The antibody covered a surface of an AsnC family transcriptional regulator from Candidatus Woesearchaeota that ran from an acidic helix, through a loop and a short strand, to a basic patch.

Target sequence: MTAAMHWGDPLISAFVLIAVRAGREKKVLNEIQGVKGIEFVNELYGEWDLIAKLEGEQLEAIDHIISDDIRTNPDVKLTSTMIVAR

Starting Fv: VH: QVQLVESGGGLIQPGGSLRLSCAVSGFIFGIYPMTWVRQAPGKGLEWVSVILRSGRAHYADSVVGRFTISRDNSKNTLYLQMNSLRAEDTAVYYCASNDNQTRNIWDFDYWGQGTLVTVSS VL: DIQMTQSPSTLSASVGDRVTITCRASQSNDYNLAWYQQKPGKAPKLLIYDASDLQSGVPSRFSGSGSGTEFTLTISSLQPDDFATYYCQQAEGIESVTFGQGTKVDIK

Co-folded model of the target and the binder:
């Protein structure tokens, strides 16, 4: 069920900040970059190592990608998720 | 408070089947991956299987094709269906979980007390 | 497969001793490495995750360190409650989760 103002909206978007083990940034990027529902992954400067943009039809799809495809990676130390507001 | 309680272990002959259960309380069951780990008598720990939040399952090479992990979210229960049992499957079977939603899933901070499976002719 | 080898297999120590247990990996990588304590007839208990991070509720006399192929668990001043078997655990991939064979800490 969606509100009328959301008819025609394509997808829910989220950004996930990812901290990884030192030296594993490229490996983790390559392992998650091809996952369905991940639009892109970029390396960052600073305390966080990667940022991923996720898209899904529902919030549950975003949660499944994070849990199943990101947090299952043993080189991932920590994640922080931001759901895109309209 | 989280509690994990395994059941369904027992004595079975080689080639037989058993289904283990792990009853979970103290958190919302369906949002955390669940894992089986086993320990042969007098031996170390061996990872067996995981079921992910989406329902996808993964297995150790030693059990793939013979064991099936599943869960019933309405009963807050994790299962391990074990078919074609062998003597080397004799072990205490633990269910385990990590309920931290920000770290990876391999740091098991909750464990049940285990259920013994003995496979002997 | 990644092999995790612990040393020593058994050690004897007295209350108050500093105890060091080593876990060596067959490949040179920084692993997601955890340490567990297990007492007879009980389930394992998580002590250390991510090589050096102390799990909530674990006494500060426990510490972890290491990288590459060698990791250590240290108990700075052994207490009576610490006589147990200790396991390291690594995960390199979803189907590559392995434990060391264990180190038993006995009373001297």
């Amino acid at each position: 069920m969606t509100a009328a103002m959301h008819w025609g909206d394509p997808l829910i978007s989220a950004f996930v900040l990812i901290a990884v083990r030192a030296g594993r940034e490229k490996k983790v990027l390559n392992e998650i970059q091809g996952v369905k529902g991940i639009e892109f992954v970029n390396e960052l400067y600073g305390e966080w190592d990667l940022i991923a943009k996720l898209e899904g039809e529902q919030l549950e799809a975003i949660d499944h990608i994070i849990s199943d495809d990101i947090r299952t990676n043993p080189d991932v130390k920590l994640t922080s998720t931001m759901i895109v507001a309209r | 408070q989280v509690q994990l309680v395994e059941s369904g272990g027992g004595l079975i002959q080689p080639g037989g089947s058993l289904r283990l259960s792990c009853a979970v309380s103290g958190f919302i069951f369906g949002i955390y991956p669940m894992t089986w780990v086993r320990q042969a008598p007098g031996k170390g720990l061996e990872w067996v299987s995981v079921i992910l939040r989406s329902g996808r399952a993964h297995y150790a090479d030693s059990v793939v094709g013979r064991f099936t992990i599943s869960r019933d979210n309405s009963k807050n229960t994790l299962y391990l269906q074990m078919n074609s049992l062998r003597a080397e499957d004799t072990a205490v079977y633990y269910c385990a979980s990590n309920d931290n939603q920000t770290r990876n899933i391999w740091d098991f901070d909750y464990w049940g007390q285990g259920t013994l499976v003995t496979v002997s002719s | 497969d990644i092999q995790m080898t612990q040393s020593p297999s058994t050690l004897s120590a007295s209350v108050g001793d500093r105890v060091t247990i080593t876990c060596r990996a067959s490949q040179s990588n920084d692993y997601n490495l955890a340490w567990y304590q297990q007492k007879p007839g009980k389930a394992p208990k998580l002590l250390i995750y991510d090589a050096s991070d102390l799990q909530s509720g674990v006494p500060s006399r426990f510490s972890g360190s290491g990288s590459g192929t060698e990791f250590t668990l240290t108990i700075s001043s052994l207490q009576p409650d610490d006589f147990a078997t200790y396991y390291c655990q690594q995960a390199e991939g979803i189907e590559s989760v392995t434990f060391g064979q264990g180190t038993k800490v006995d009373i001297k």

Numbering is sequential along each chain. All structures and effects on binding here were a prediction model's best guesses, not measurements.

At the start, CDR-H2 faced target Asp63 to Asp69, CDR-H3 followed target Arg71 to Thr79, and the light chain reached target Arg21 and Arg24.

## Mutant 1: CDR-H3 and CDR-L1

The heavy-chain Asn104Met/light-chain Asp30Phe mutant's predicted affinity decreased. Asn104 had hydrogen-bonded to the backbone of target Pro74 and Val76, which methionine's side chain cannot mimic, while Asp30's backbone had bonded to target Arg24. The mutant could not be placed reliably, leaving its contacts unknown.

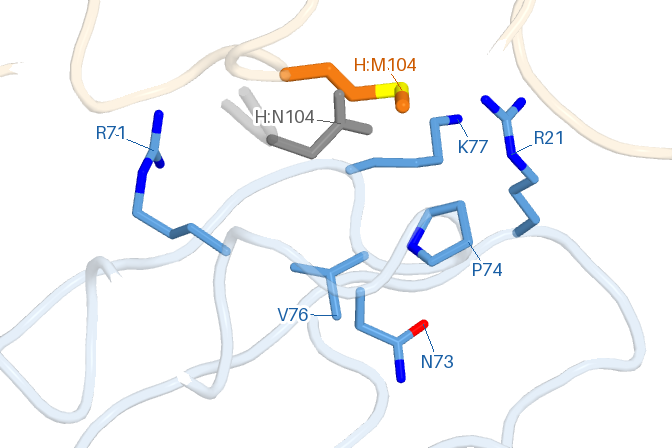
Heavy-chain Asn104Met near target Pro74 and Val76, with the old side chain gray, the new one orange and target residues blue. Throughout, dashed lines are the polar contacts of just the one model drawn; the description keeps to bonds found in a majority of the models.

## Mutant 2: three loops

Due to heavy-chain Leu52Arg/Asn104Glu and light-chain Asp30Glu, the modelled interaction was severely undermined. Leu52 had rested against target Asp68 and Thr72. Charging both this packing position and a backbone-binding one may have been costly, but the pose was too uncertain to tell.

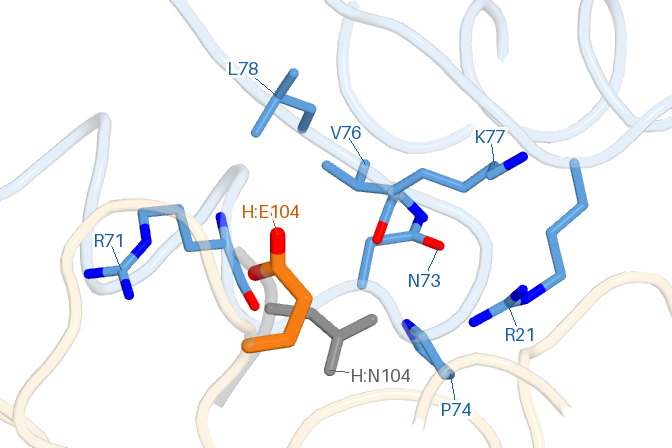
Heavy-chain Asn104Glu, overlaid on the parent's pose, near target Pro74 and Val76.

## Mutant 3: position 31 in both chains

Predicted affinity after heavy-chain Ile31Lys/light-chain Tyr31Asp improved greatly. The tyrosine had only grazed target Arg21, whereas the aspartate formed salt bridges with target Arg21 and Lys77, plus a backbone hydrogen bond to the former. Neighboring light-chain Asp30 gained contacts with target Arg21 and Ala22. The lysine just reached target Asp63 and Ser67. Matching the basic patch seemed the likelier explanation, though neither replacement was tested alone. This became the parent sequence.

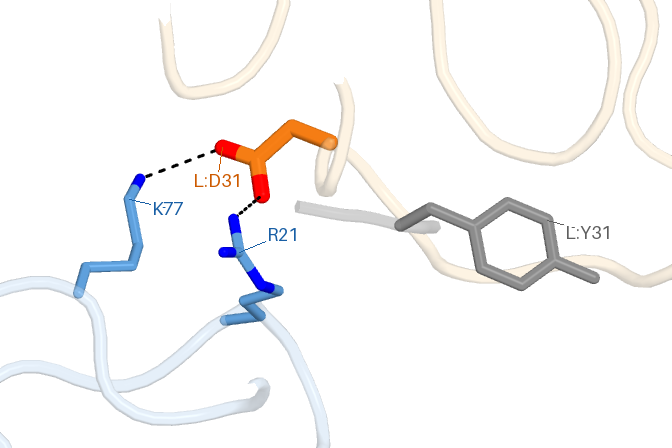
Light-chain Tyr31Asp beside target Arg21 and Lys77, with the old binder overlaid on the new pose.

## Mutant 4: two CDR-H3 asparagines

The heavy-chain Asn98Asp/Asn104Ser mutant's computed affinity decreased. Asp98 gained a salt bridge with target Arg71, but Ser104 lost the asparagine's hydrogen bonds to the backbone of target Val76 and Lys77, and heavy-chain Trp106 stopped packing against target Pro74. Those losses may have outweighed the new charge pair.

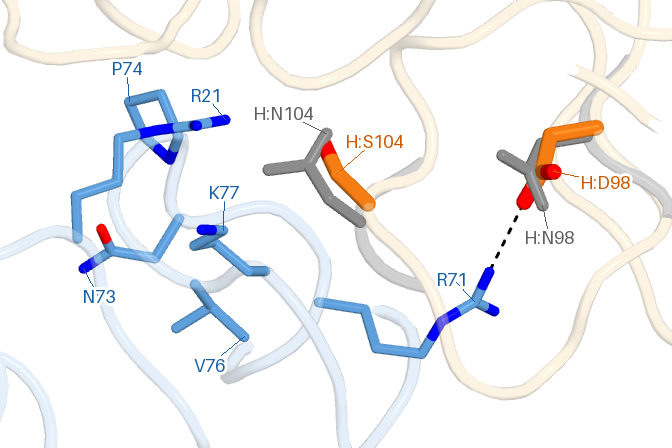
Heavy-chain Asn98Asp/Asn104Ser near target Arg71, Val76 and Lys77.

## Mutant 5: CDR-H2 and CDR-H3

With heavy-chain Arg53Lys/Thr102Gln, the predicted interaction was essentially undisturbed. Lysine reproduced arginine's packing along the helix and its salt bridge with target Asp63. Gln102 kept the backbone pairing with target Thr79, which needs no particular side chain. The parent sequence was retained.

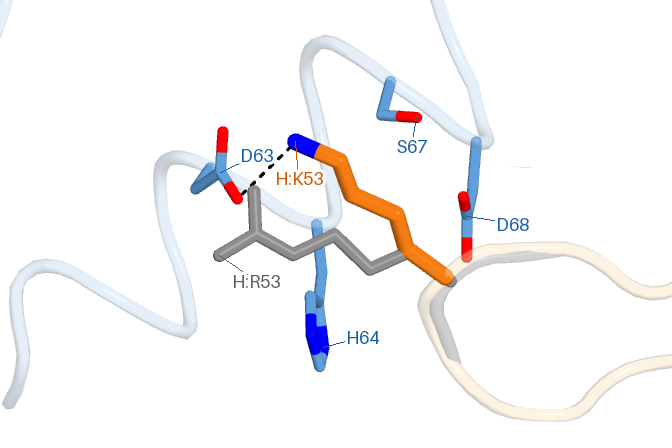
Heavy-chain Arg53Lys beside target Asp63, His64 and Ser67.

## Mutant 6: CDR-L1 and CDR-L3

Modelled affinity after light-chain Asn32Gln/Ala91Val/Gly93Gln improved. Valine packed against target Pro74, which alanine had hardly reached. Gln32 still lay against target Arg21, and position 93 stayed marginal. Better hydrophobic contact with the proline ring was a plausible cause, though not isolated. The gain came despite heavy-chain Arg53 losing its salt bridge with target Asp63, and all three replacements entered the parent sequence.

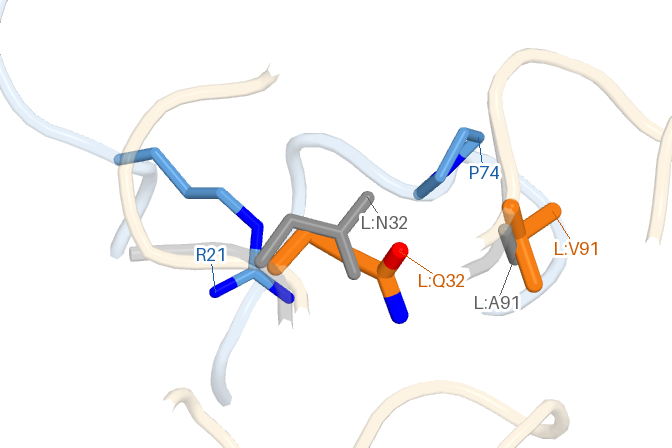
Light-chain Asn32Gln/Ala91Val with target Arg21 and Pro74.

## Mutant 7: three hydroxyl side chains

For heavy-chain Gly30Ser with light-chain Asp30Thr/Ile94Ser, predicted affinity decreased sharply. The small, polar Ser94 gave up isoleucine's packing against target Thr72. Thr30 lost the hydrogen bond to target Ala22, and light-chain Asp31 lost its salt bridge with target Lys77. Heavy-chain position 30 made no lasting contact either way, suggesting that the damage lay in the light chain.

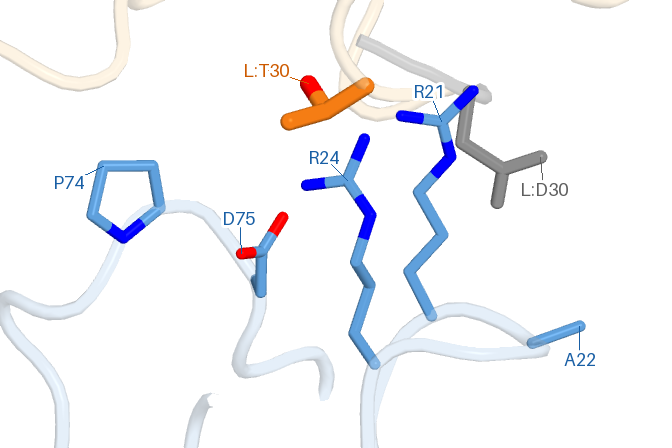
Light-chain Asp30Thr near target Arg21, Ala22 and Pro74.

## Mutant 8: within CDR-L1

Due to light-chain Asp30Thr/Gln32Asn, the computed interaction was undermined. The restored Asn32 added hydrogen bonds to target Arg21 and Pro74. However, Thr30 again missed the backbone of target Ala22, and heavy-chain Trp106 lost its packing against that proline. Removing an acid beside the basic patch may also have mattered.

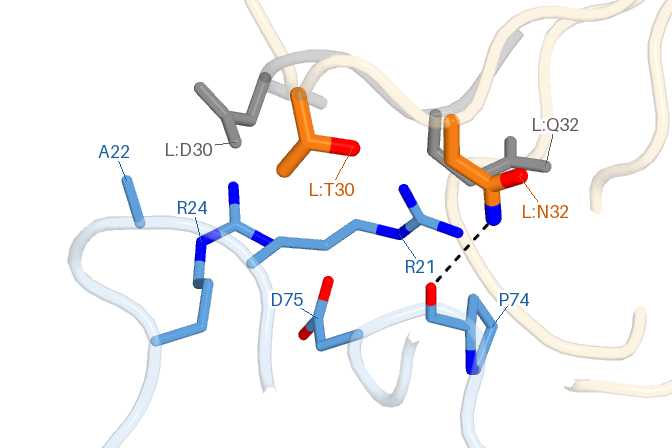
Light-chain Asp30Thr/Gln32Asn near target Arg21, Ala22, Arg24 and Pro74.

## Mutant 9: larger side chains

Expected affinity after heavy-chain Ser54Arg/light-chain Asn29Tyr was reduced. Arg54 traded serine's side-chain hydrogen bond to target Asp68 for salt bridges with target Asp68 and Asp69. Tyr29 lay against target Arg24 instead of hydrogen-bonding to it. Exposed salt bridges often contribute little, so the small polar residues may simply have fitted better.

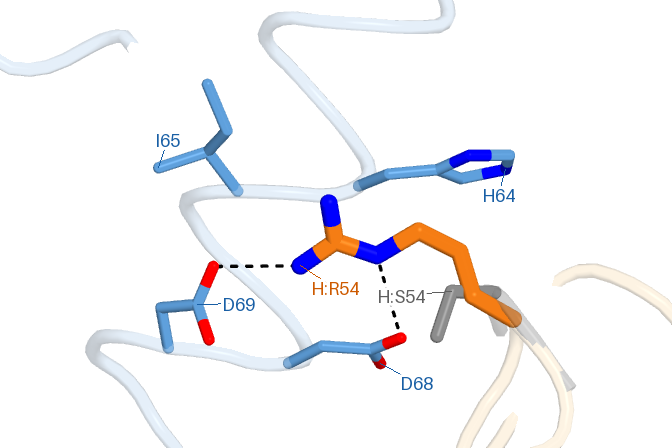
Heavy-chain Ser54Arg beside target His64, Asp68 and Asp69.

## Mutant 10: CDR-H2 and CDR-L3

The heavy-chain Arg53Gln/light-chain Gln93Ser mutant's predicted affinity decreased. Gln53 preserved the helix packing and added a hydrogen bond to target His64's backbone, while Ser93 remained peripheral. Possible costs were the missing positive charge near the acidic helix and lost packing between heavy-chain Trp106 and target Pro74.

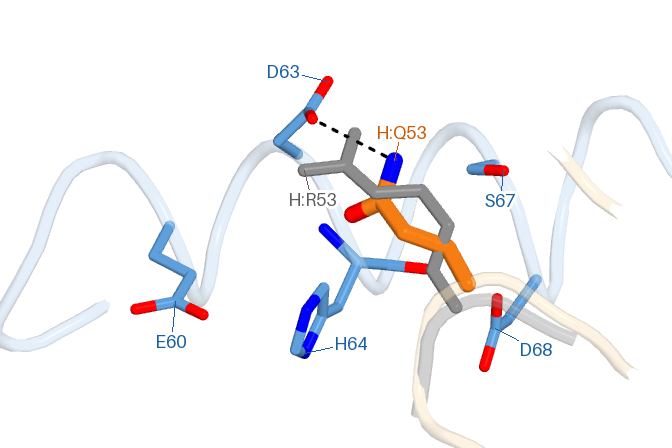
Heavy-chain Arg53Gln near target Glu60, Asp63, His64 and Asp68.

## Mutant 11: facing the helix and loop

Due to heavy-chain Arg53Leu/Asn98Arg and light-chain Val91Asn, the modelled interaction was strongly undermined. Leu53 no longer reached target Asp63, Arg98 found no stable partner, and heavy-chain Asn100 lost its backbone bond to target Arg71. Asn91 still touched target Pro74, but offered a polar amide to a nonpolar ring. Any of these could have contributed.

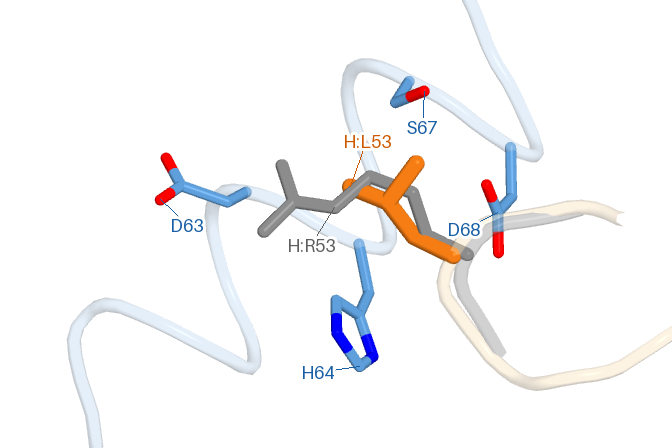
Heavy-chain Arg53Leu near target Asp63, His64 and Ser67.

## Mutant 12: across the heavy-chain CDRs

Computed affinity after heavy-chain Pro33Leu/Arg53Tyr/Thr102Asp was greatly reduced. Local contacts explained little: Tyr53 and Asp102 kept their predecessors' interactions, and Pro33 had only skimmed target Ser67. Elsewhere, heavy-chain Ile105 lost its backbone pairing with target Arg71 and light-chain Ile94 left target Thr72, suggesting a shifted fit.

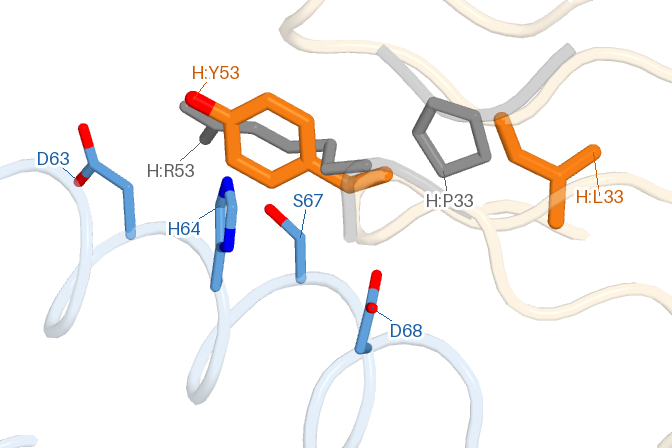
Heavy-chain Pro33Leu/Arg53Tyr with target Asp63, His64, Ser67 and Asp68.

## Mutant 13: heavy-chain charge

The heavy-chain Arg53Gln/Gln101Glu mutant's expected affinity decreased. Gln53 held the helix contacts, but Glu101 lost the backbone bond to target Arg71, and adjacent heavy-chain Thr102 lost its bonds to target Thr79. Placing an acid near the target's arginine thus produced no salt bridge.

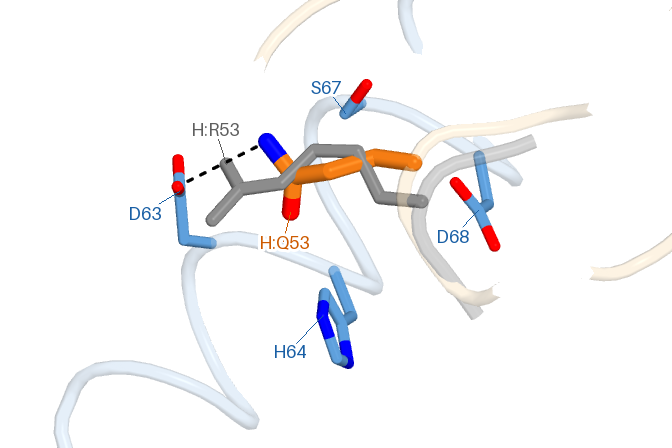
Heavy-chain Arg53Gln beside target Asp63, His64 and Ser67.

## Mutant 14: two neutral replacements

With heavy-chain Arg53Gln/light-chain Asp30Thr, the predicted interaction was undermined. Both new residues still packed against the target, but the hydrogen bond from light-chain position 30 to target Ala22 disappeared again. Each replacement also removed a charge complementary to the nearby surface, a possible shared explanation.

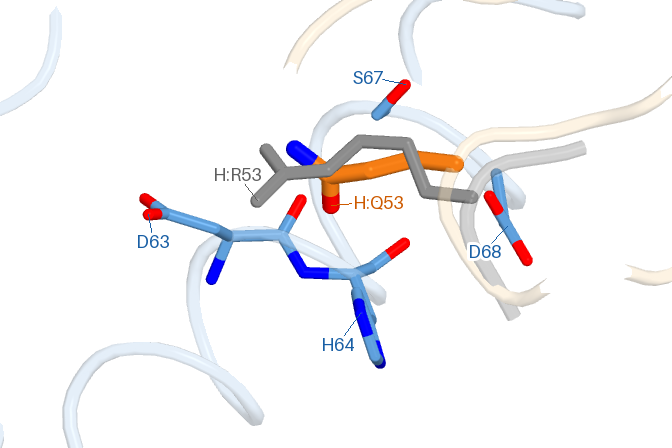
Heavy-chain Arg53Gln with target Asp63, His64 and Asp68.

## Mutant 15: an asparagine in each chain

Modelled affinity after heavy-chain Asn100His/light-chain Asn29Ile was much reduced. The asparagines had hydrogen-bonded to target Arg71 and Arg24 respectively, and neither successor held a contact. CDR-H3 also lost bonds to target Val76 and Thr79. Since Asn100 had bonded through its backbone, its side chain may have supported the loop's shape.

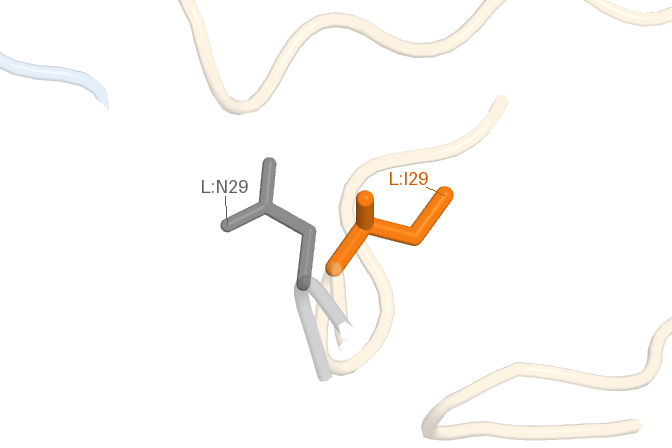
Light-chain Asn29Ile, with the old binder overlaid on the new pose and no target residue close enough to draw.

## Mutant 16: both CDR3 loops

For heavy-chain Asn100Ala with light-chain Gln93Ile/Ile94Gln, predicted affinity decreased steeply. Ile93 found target Glu31, but Gln94 lost the packing against target Thr72. Ala100 only brushed target Arg71, and CDR-H3 again lost its bonds to target Val76 and Thr79, consistent with a structural role for Asn100.

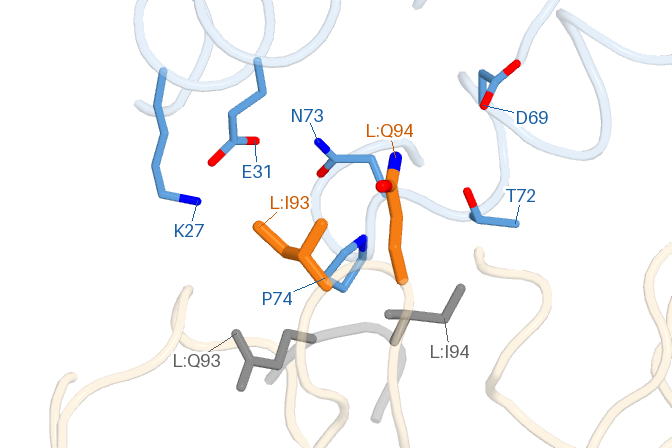
Light-chain Gln93Ile/Ile94Gln near target Glu31, Thr72 and Pro74.

## What the predictions favored

Mutant 6 was the best design, with predicted binding far better than the start. It carried heavy-chain Ile31Lys and light-chain Tyr31Asp/Asn32Gln/Ala91Val/Gly93Gln.

Final Fv: VH: QVQLVESGGGLIQPGGSLRLSCAVSGFIFGKYPMTWVRQAPGKGLEWVSVILRSGRAHYADSVVGRFTISRDNSKNTLYLQMNSLRAEDTAVYYCASNDNQTRNIWDFDYWGQGTLVTVSS VL: DIQMTQSPSTLSASVGDRVTITCRASQSNDDQLAWYQQKPGKAPKLLIYDASDLQSGVPSRFSGSGSGTEFTLTISSLQPDDFATYYCQQVEQIESVTFGQGTKVDIK

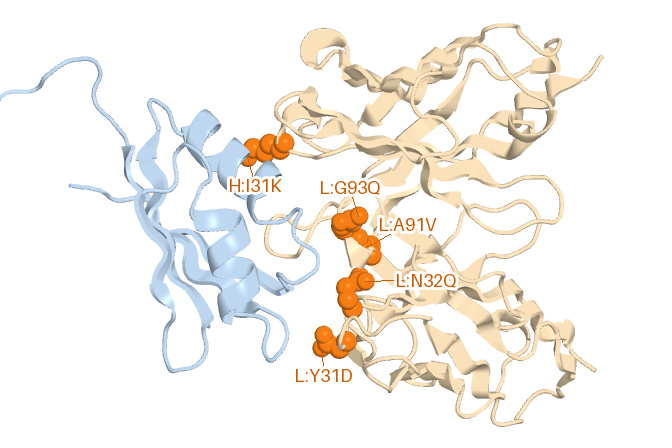
The final complex, with the target pale blue, the binder pale orange and side chains changed from the start as orange spheres.

Replacements always came in groups, so preferences at single positions remained inferences. Around target Arg21 and Lys77, the predictions favored acids: light-chain Asp30, Asp31 and Asp50, with Asn29 hydrogen-bonding to target Arg24. Target Pro74 and Thr72 suited branched hydrophobic partners, light-chain Val91 and Ile94, alongside heavy-chain Leu52, Ile105 and Trp106. The acidic helix suited arginine or lysine at heavy-chain position 53, next to a small Ser54.

CDR-H3 held target Arg71 to Thr79 largely through backbone hydrogen bonds, and the predictions favored keeping heavy-chain Asn100 and Asn104. They argued against neutralizing the complementary charges, making the hydrophobic contacts polar, or trading existing hydrogen bonds for extra salt bridges.